The site on this target, a DUF2188 domain-containing protein from Actinomycetes, poses a problem of mixed chemistry. Acidic, small polar and hydrophobic side chains lie together across a helix, a strand and a terminal loop, and a binder must displace water from them without leaving buried polar groups unpaired.

Target sequence: MTLPEQPSPYRPAAPADNPWHWRLEDASGAEVTLSGPDAEQYADVAFPSQGDAESWIGETWSALADLGVTHVTLFDVDREVYGPMSLSA

The binder is a nanobody (VHH) with the starting sequence: QVQLVESGGGLVQPGGSLRLSCAASGFTFSDYPMTWVRQAPGKGPEWIAVIFGSGYILRTDSTKGRFTISRDNAKNTLYLQMTSLKPEDTALYYCAKGFSADGPSEYRGPGTQVTVSS

Co-folded model of the target and the binder:
Amino acid sequence: MTLPEQPSPYRPAAPADNPWHWRLEDASGAEVTLSGPDAEQYADVAFPSQGDAESWIGETWSALADLGVTHVTLFDVDREVYGPMSLSA
Amino acid sequence: QVQLVESGGGLVQPGGSLRLSCAASGFTFSDYPMTWVRQAPGKGPEWIAVIFGSGYILRTDSTKGRFTISRDNAKNTLYLQMTSLKPEDTALYYCAKGFSADGPSEYRGPGTQVTVSS
């Protein structure tokens, strides 16, 4: 049995090869945690480049919106690159 | 201070073409996604297209194939090439920093009017 991740108010650091990730947020500005079999494919994803992260959000934003995500913020590890960016028009 | 200024709008007949420009300053243009949005009288804003910092593009189905978003990072300028214009394309067109049409007003320009009428 592996040890659980340390609880944190911020997203865990991505692996060294995949430093880019999105912070998924709801309308109140709180981080949305996605879990369960229908949502886990979208949880804790990380990318090797900004382009990969942006292509991913472009393909998945409608599904994320259906799960209650209204805003996303792009990070390179702990550095906020841009956001919050609304998923609604 | 973020500044966005649109130009290139005007009166055009159905089937015509226009190229809109958005001059940007006050931020690192090449890093940010940039969006075109339109708003017809009495309606809410309608997202048209976004071009991301990486060059990845998303566009709405309603203008797909007729409108092309592009950017010139050396000139800090966003473009919207519009063709086959229809009366329902009549709207105020504005650019926005980011993906969202509903961000703070300082993240979007005042817009340029496009009127498609015979």
């Amino acid at each position: 049995m592996t040890l659980p991740e340390q609880p944190s108010p911020y997203r865990p650091a991505a692996p060294a090869d995949n430093p880019w990730h999105w912070r998924l947020e709801d309308a109140s500005g709180a981080e949305v945690t996605l879990s369960g079999p229908d949502a886990e494919q979208y949880a804790d994803v990380a990318f090797p480049s900004q382009g990969d992260a942006e292509s991913w959000i472009g393909e998945t934003w409608s599904a994320l919106a259906d799960l209650g995500v209204t805003h996303v913020t792009l990070f390179d590890v702990d550095r906020e690159v841009y956001g919050p960016m609304s998923l609604s028009a | 201070q973020v500044q966005l200024v649109e130009s290139g709008g005007g009166l055009v007949q159905p089937g015509g073409s226009l190229r809109l420009s958005c001059a940007a300053s006050g931020f690192t243009f090449s890093d940010y996604p940039m969006t075109w949005v339109r708003q017809a009288p009495g309606k809410g804003p309608e997202w048209i297209a976004v071009i991301f910092g990486s060059g990845y593009i998303l566009r709405t189905d309603s203008t797909k194939g007729r409108f092309t978003i592009s950017r010139d990072n050396a000139k800090n300028t966003l473009y919207l090439q519009m063709t086959s214009l229809k009366p329902e394309d009549t709207a105020l067109y504005y650019c926005a920093k980011g993906f969202s049409a509903d961000g703070p007003s300082e993240y979007r320009g005042p817009g340029t009017q496009v009127t498609v009428s015979s």

Numbering is sequential along each chain and follows no antibody scheme. All structures and all effects on binding are computed, not measured. Each mutant carries one or more swaps in the binder and is compared with the incumbent, the best design up to that point.

## G53P/F99W

The first mutant replaces binder Gly53 in CDR2 with proline and Phe99 in CDR3 with tryptophan. The starting design cannot be placed reliably on the target, so neither old residue has assignable contacts. With G53P/F99W, the binder is predicted to bind far more tightly, and it becomes the incumbent.

Pro53 rests against target Tyr82. Trp99 contacts target Trp22, Val72, Met85 and Ser86, and hydrogen-bonds to the Ser86 backbone. Proline may stiffen CDR2 while the indole adds nonpolar surface and a donor, but this comparison cannot divide the credit.

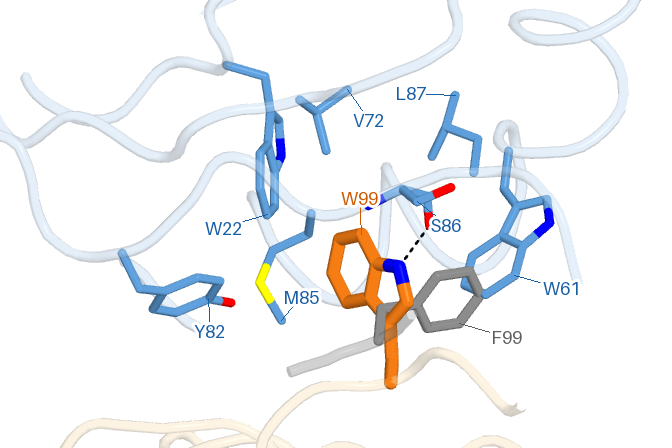
F99W is shown with target Trp22, Trp61, Met85 and Ser86; in all close-ups the old side chain is gray, the new one orange and target residues blue. Each close-up shows one of several predicted models, with close polar atoms joined by dashes; the text counts only contacts that most of the models share.

## W99M

Methionine replaces binder Trp99, which touches target Trp22, Val72, Met85 and Ser86. The computed verdict is a loss, and tryptophan stays. Met99 reaches only target Trp61 and Met85 and makes no hydrogen bond. A thin, flexible chain probably fills this space less well than a broad ring.

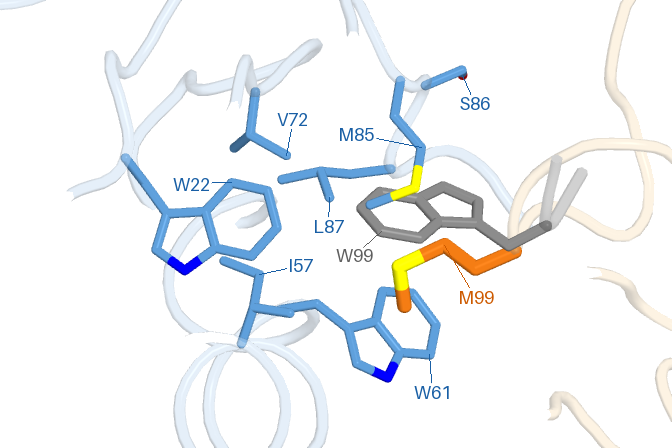
W99M is shown with target Trp22, Trp61, Val72, Met85 and Ser86.

## A101L

Binder Ala101 in CDR3, which only grazes target Ala89, becomes leucine. Carrying A101L, the binder is predicted to bind better than the incumbent, and the swap is kept.

Leu101 makes a full contact with target Ala89, and its extra nonpolar surface is the likely benefit. Binder Trp99 meanwhile loses target Trp22, Val72 and the hydrogen bond to Ser86, and now lies against target Trp61 and Met85.

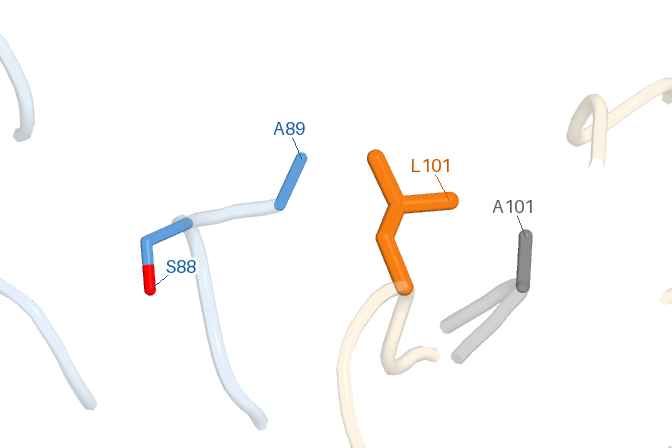
A101L appears beside target Ser88 and Ala89.

## W99Y

Tyrosine takes the place of binder Trp99 against target Trp61 and Met85. This mutant is modelled as binding far more loosely and is set aside. Tyr99 touches the same partners, so the contacts do not explain the drop. A smaller ring with a polar tip may suit this hydrophobic patch poorly.

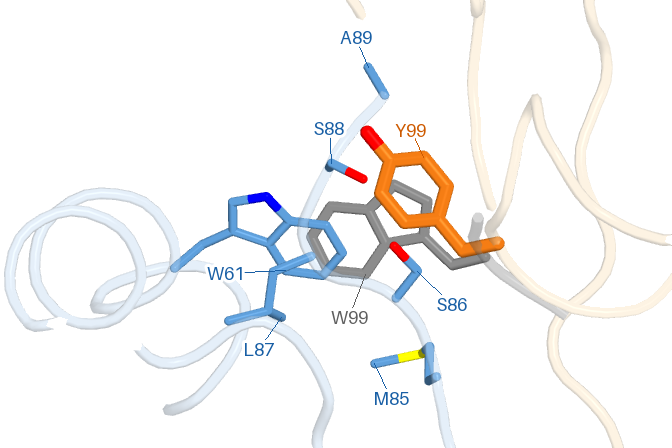
W99Y is drawn with target Trp61 and Met85 through Ala89.

## W99L

Binder Trp99, still on target Trp61 and Met85, is swapped for leucine. The predicted verdict is a large loss, and the incumbent stands. Leu99 also retains both partners, which suggests that the size and flat shape of the indole matter beyond simply reaching them.

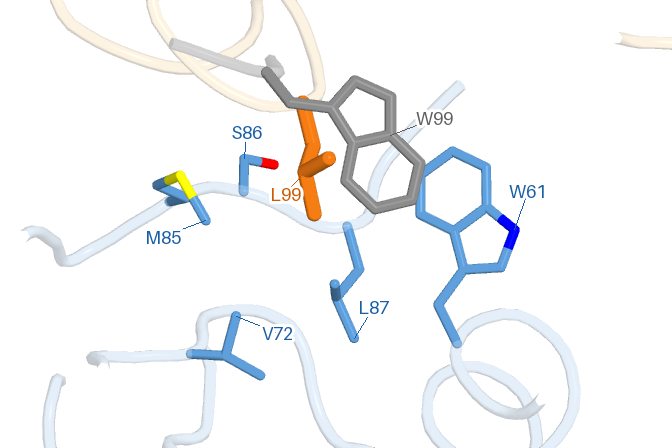
W99L is shown among target Trp61, Val72, Met85, Ser86 and Leu87.

## P104G

Glycine replaces binder Pro104, a CDR3 residue with no persistent target contact. Carrying P104G, the binder is expected to bind better, and it becomes the incumbent.

Gly104 also stays off the target, but binder Trp99 regains its hydrogen bond to the target Ser86 backbone, and binder Asp102 picks up target Ala89. The effect is probably indirect, with the freer glycine backbone letting CDR3 settle against the target loop.

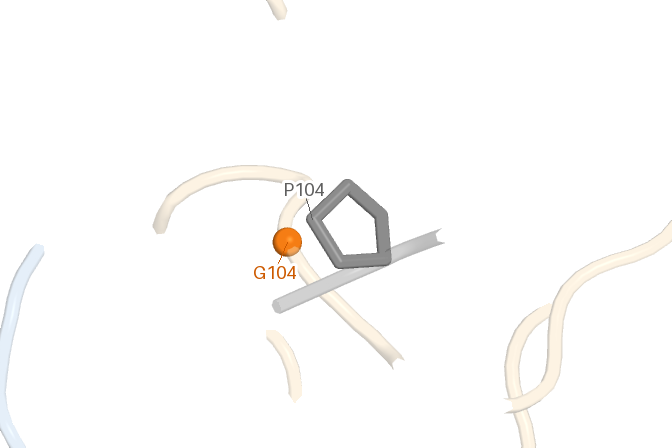
P104G is shown with no target residue near enough to draw.

## Y56H

Binder Tyr56 in CDR2 lies along the target helix at Glu54, Ser55 and Gly58, and here becomes histidine. Predicted binding is far looser, so tyrosine is retained.

His56 merely brushes target Gly51 and Ser55. Binder Pro33 gains target Met85, but binder Trp99 loses its hydrogen bond and binder Asp102 leaves target Ser88. The smaller, more polar ring probably cannot cover the flat stretch of helix around the glycine.

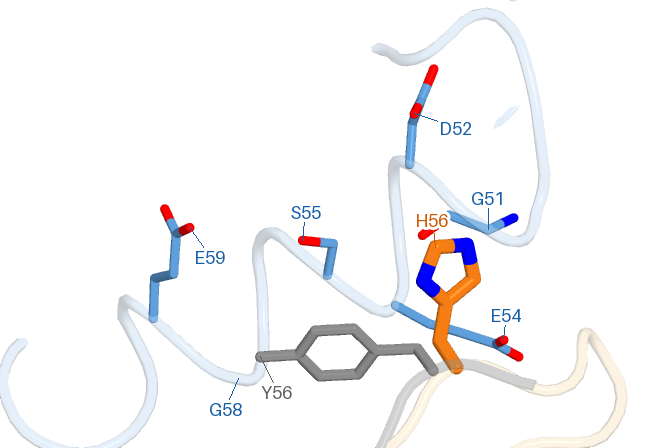
Y56H is drawn with target Gly51, Glu54, Ser55 and Gly58.

## L101F

Phenylalanine replaces binder Leu101, which now contacts target Trp61 and Ala89. The calculation returns a loss, and leucine stays.

Phe101 keeps both partners and adds target Leu87, while binder Trp99 trades target Trp61 for Trp22 and Val72. The larger ring may disturb how neighboring CDR3 residues fit, outweighing its own added contact.

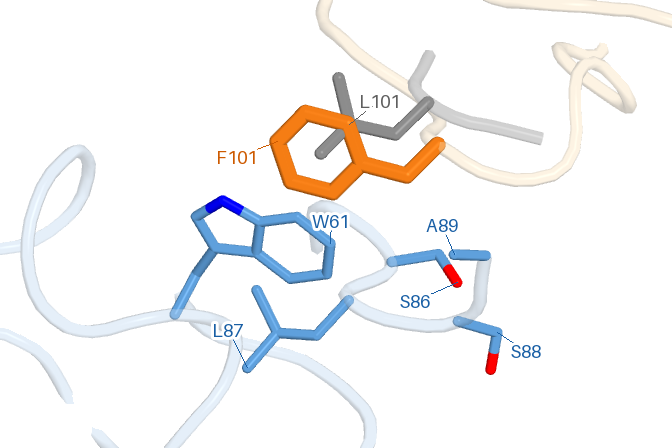
L101F appears with target Trp61, Leu87 and Ala89.

## D102N

Binder Asp102, which sits against target Ser88 and Ala89, becomes its neutral counterpart asparagine. Carrying D102N, the binder is predicted to bind about as well as the incumbent, and the swap is not adopted. Asn102 retains only target Ala89, so neither the charge nor the serine contact appears essential.

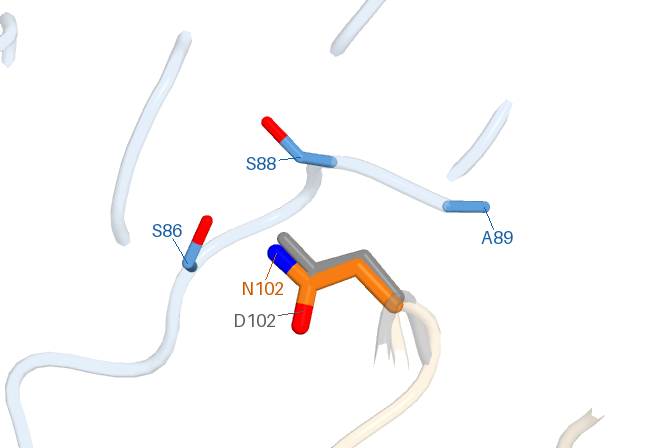
D102N is shown beside target Ser86, Ser88 and Ala89.

## S54Y

Tyrosine replaces binder Ser54 in CDR2, which hydrogen-bonds to target Glu54 through both backbone and side chain. The modelled binding is about as tight as before, and serine remains.

Tyr54 keeps the backbone bond and exchanges the other for packing against target Gln50 and Gly51. Binder Pro53 gains target Glu54, while binder Tyr56 leaves that residue and gains target Glu59. The new packing seems to offset what is lost.

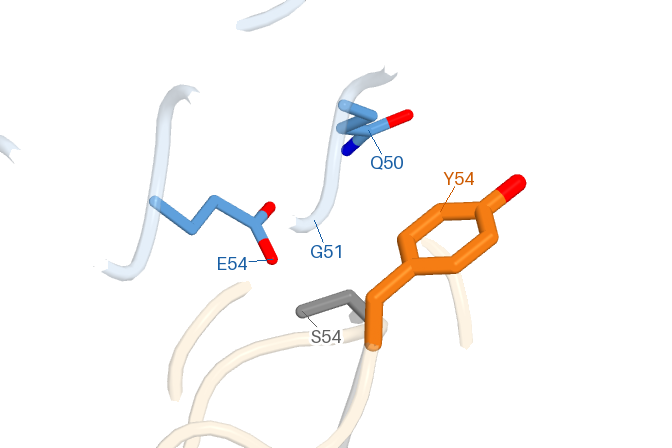
S54Y is drawn with target Gln50, Gly51 and Glu54.

## W99F

Binder Trp99 now contacts target Trp61, Met85 and Leu87 and bonds to the Ser86 backbone; this swap restores the starting phenylalanine. The computed verdict is a loss, so tryptophan stays.

Phe99 holds target Trp61 and Met85 but misses Leu87 and has no side-chain donor. Binder Asp102 also loses target Ala89. This isolates a contribution from tryptophan in the present background, plausibly through both its reach and its indole NH.

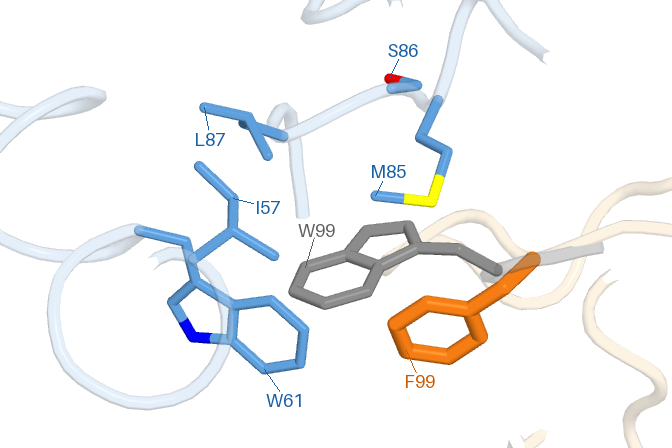
W99F is shown with target Ile57, Trp61, Met85, Ser86 and Leu87.

## L101F/D102E

Binder Leu101, on target Trp61 and Ala89, becomes phenylalanine, and binder Asp102, on target Ser88 and Ala89, becomes glutamate. Carrying both, the binder is predicted to bind worse than the incumbent, and neither is kept.

Phe101 meets target Trp61 and Leu87, and Glu102 touches only target Ala89. Binder Trp99 gives up target Trp61 for Trp22 and Ile57, and binder Pro33 gains target Met85. L101F is unfavorable alone and may account for the result; glutamate does not rescue it.

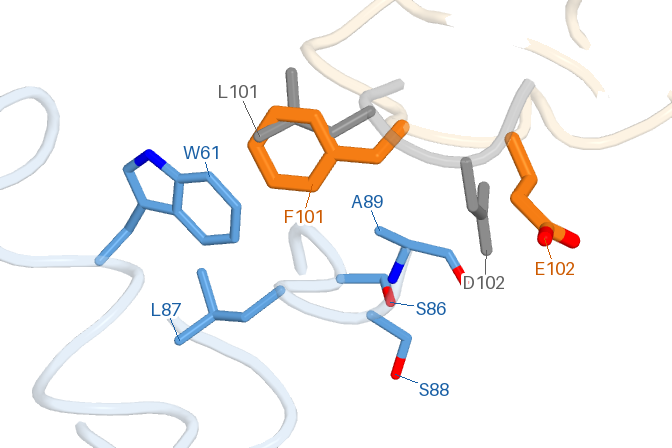
L101F/D102E appears with target Trp61 and Ser86 through Ala89.

## P53R

Arginine replaces binder Pro53, which rests on target Tyr82. This mutant is predicted to bind far more loosely and is dropped. It yields no reliable bound structure, so its contacts are unknown. A long, charged side chain may fit poorly where a compact ring sat, and the loop also loses the rigidity of proline.

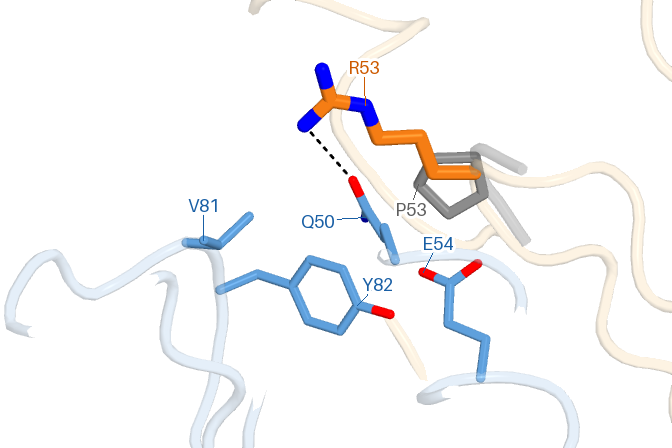
P53R is shown with target Gln50, Glu54, Val81 and Tyr82.

## L101W

Binder Leu101, against target Trp61 and Ala89, is enlarged to tryptophan. The modelled verdict is a loss, leaving the incumbent in place.

Trp101 keeps those partners and adds target Leu87, but binder Trp99 loses its hydrogen bond and binder Asp102 loses target Ser88. As with phenylalanine, extra bulk here seems to come at the expense of the neighbors.

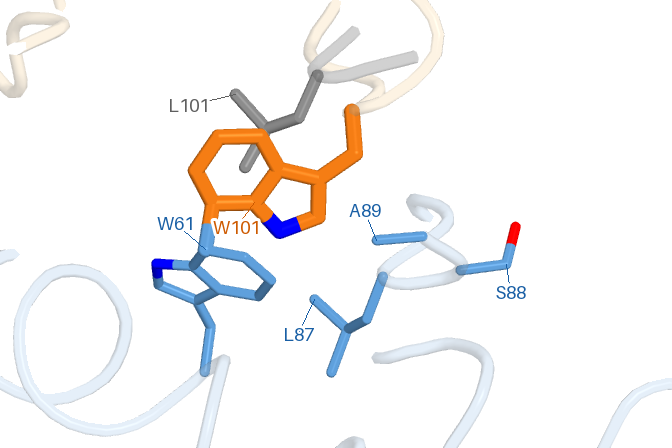
L101W is drawn with target Trp61, Leu87, Ser88 and Ala89.

## L101S/D102W

Serine replaces binder Leu101, which touches target Trp61 and Ala89, and tryptophan replaces binder Asp102, which touches target Ser88 and Ala89. Carrying this pair, the binder is expected to bind far worse, and both swaps are discarded.

Ser101 only skims target Ser88 and Ala89, and Trp102 makes marginal contact with target Ser86 and Ser88. Binder Trp99 loses its hydrogen bond. Lost nonpolar packing and misplaced bulk are both plausible causes, and this mutant cannot separate them.

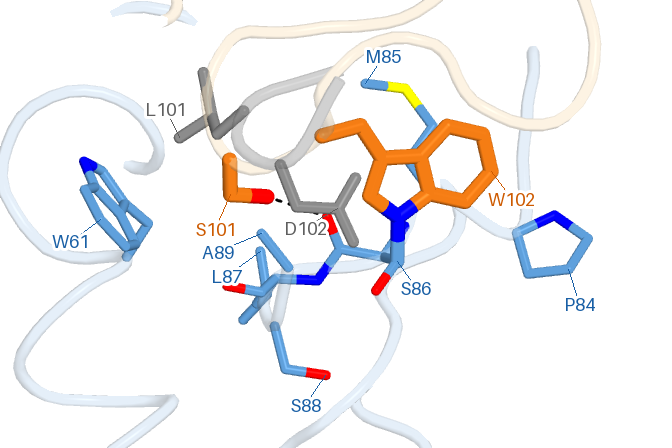
L101S/D102W is shown with target Trp61 and Pro84 through Ala89.

## P33H

Binder Pro33 in CDR1, another partner of target Tyr82, becomes histidine. Computed binding is far looser, and proline is retained. The mutant cannot be placed on the target with confidence, so any explanation is tentative. A larger, polar ring may disrupt the close fit around the tyrosine.

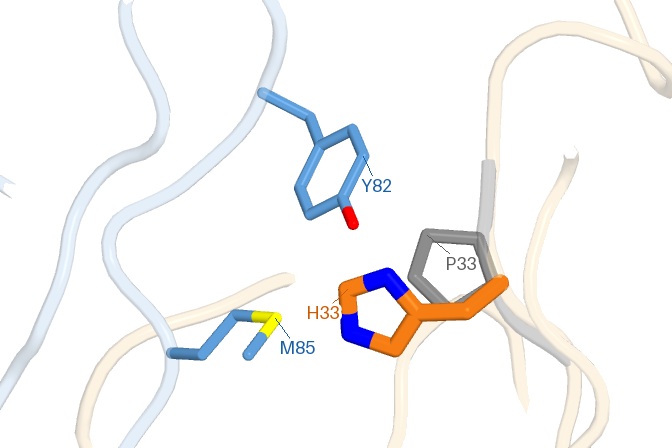
P33H, laid onto the earlier design's pose, is shown with target Tyr82 and Met85.

## S105F

Phenylalanine replaces binder Ser105, a CDR3 residue without lasting target contact. The predicted verdict is a loss, and serine stays.

Phe105 finds no stable partner either, yet the interface shifts. Binder Ser100 and Leu101 form hydrogen bonds to the target Ser86 backbone, while binder Trp99 loses its own, along with target Leu87. Binder Phe52 moves from target Ile57 to Met85. The swap probably reshapes CDR3 at a cost that the new bonds do not repay.

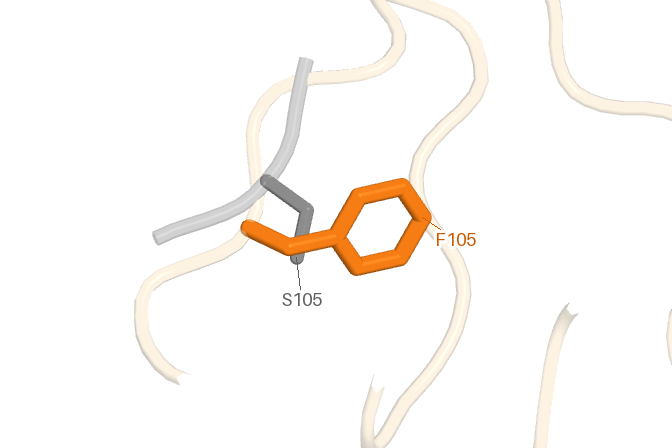
S105F is shown with no target residue within drawing range.

## F52Y

Binder Phe52 in CDR2, which lies against target Glu54 and Ile57, gains a hydroxyl as tyrosine. Carrying F52Y, the binder is predicted to bind far worse than the incumbent, which stands.

Tyr52 keeps target Glu54 but loses Ile57. Binder Trp99 also loses target Trp61, and binder Leu101 loses target Ala89. The hydroxyl probably lacks room or a polar partner, unsettling the packing beyond its own position.

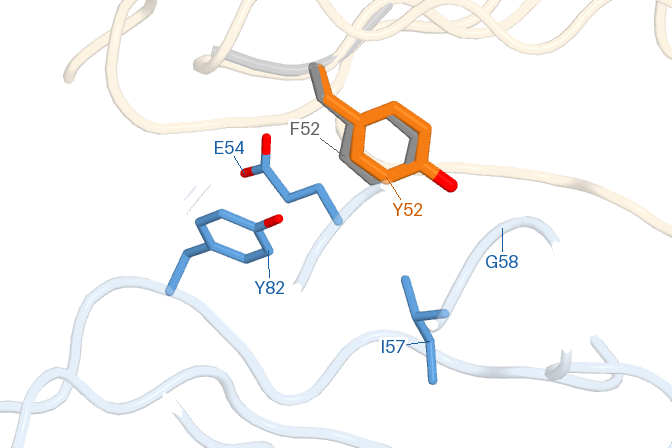
F52Y is drawn with target Glu54, Ile57, Gly58 and Tyr82.

## The resulting design and what the target favors

The best design carries G53P/F99W/A101L/P104G. It is predicted to bind far better than the start, with a confidently modelled interface.

Final sequence: QVQLVESGGGLVQPGGSLRLSCAASGFTFSDYPMTWVRQAPGKGPEWIAVIFPSGYILRTDSTKGRFTISRDNAKNTLYLQMTSLKPEDTALYYCAKGWSLDGGSEYRGPGTQVTVSS

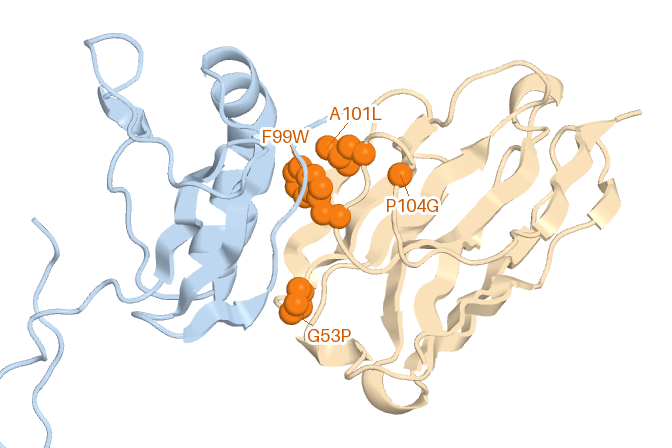
The whole complex is shown with the target pale blue, the binder pale orange and side chains that differ from the start as orange spheres.

The predictions favor closely fitted, largely nonpolar side chains in three areas. Against target Trp61 and the terminal loop, binder position 99 does best with tryptophan, which offers broad packing and a donor for the target Ser86 backbone, and position 101 with a medium aliphatic residue, leucine. Along the target helix, the favored binder residues are Phe52 and Tyr56, with Ser54 and Leu58 also in contact. Around target Tyr82, they are the compact Pro33 and Pro53, beside binder Tyr32. Binder Tyr32 and Leu58 are untested.

Away from direct contact, the predictions prefer glycine at binder position 104 and serine at 105, probably for the shape of CDR3. The binder tolerates S54Y and D102N without predicted gain. The swaps to avoid are smaller residues at 99, aromatic bulk at 101 or 105, an added hydroxyl at 52, histidine at 33 or 56, and arginine at 53. An added contact is of little predicted value here if it displaces those of its neighbors.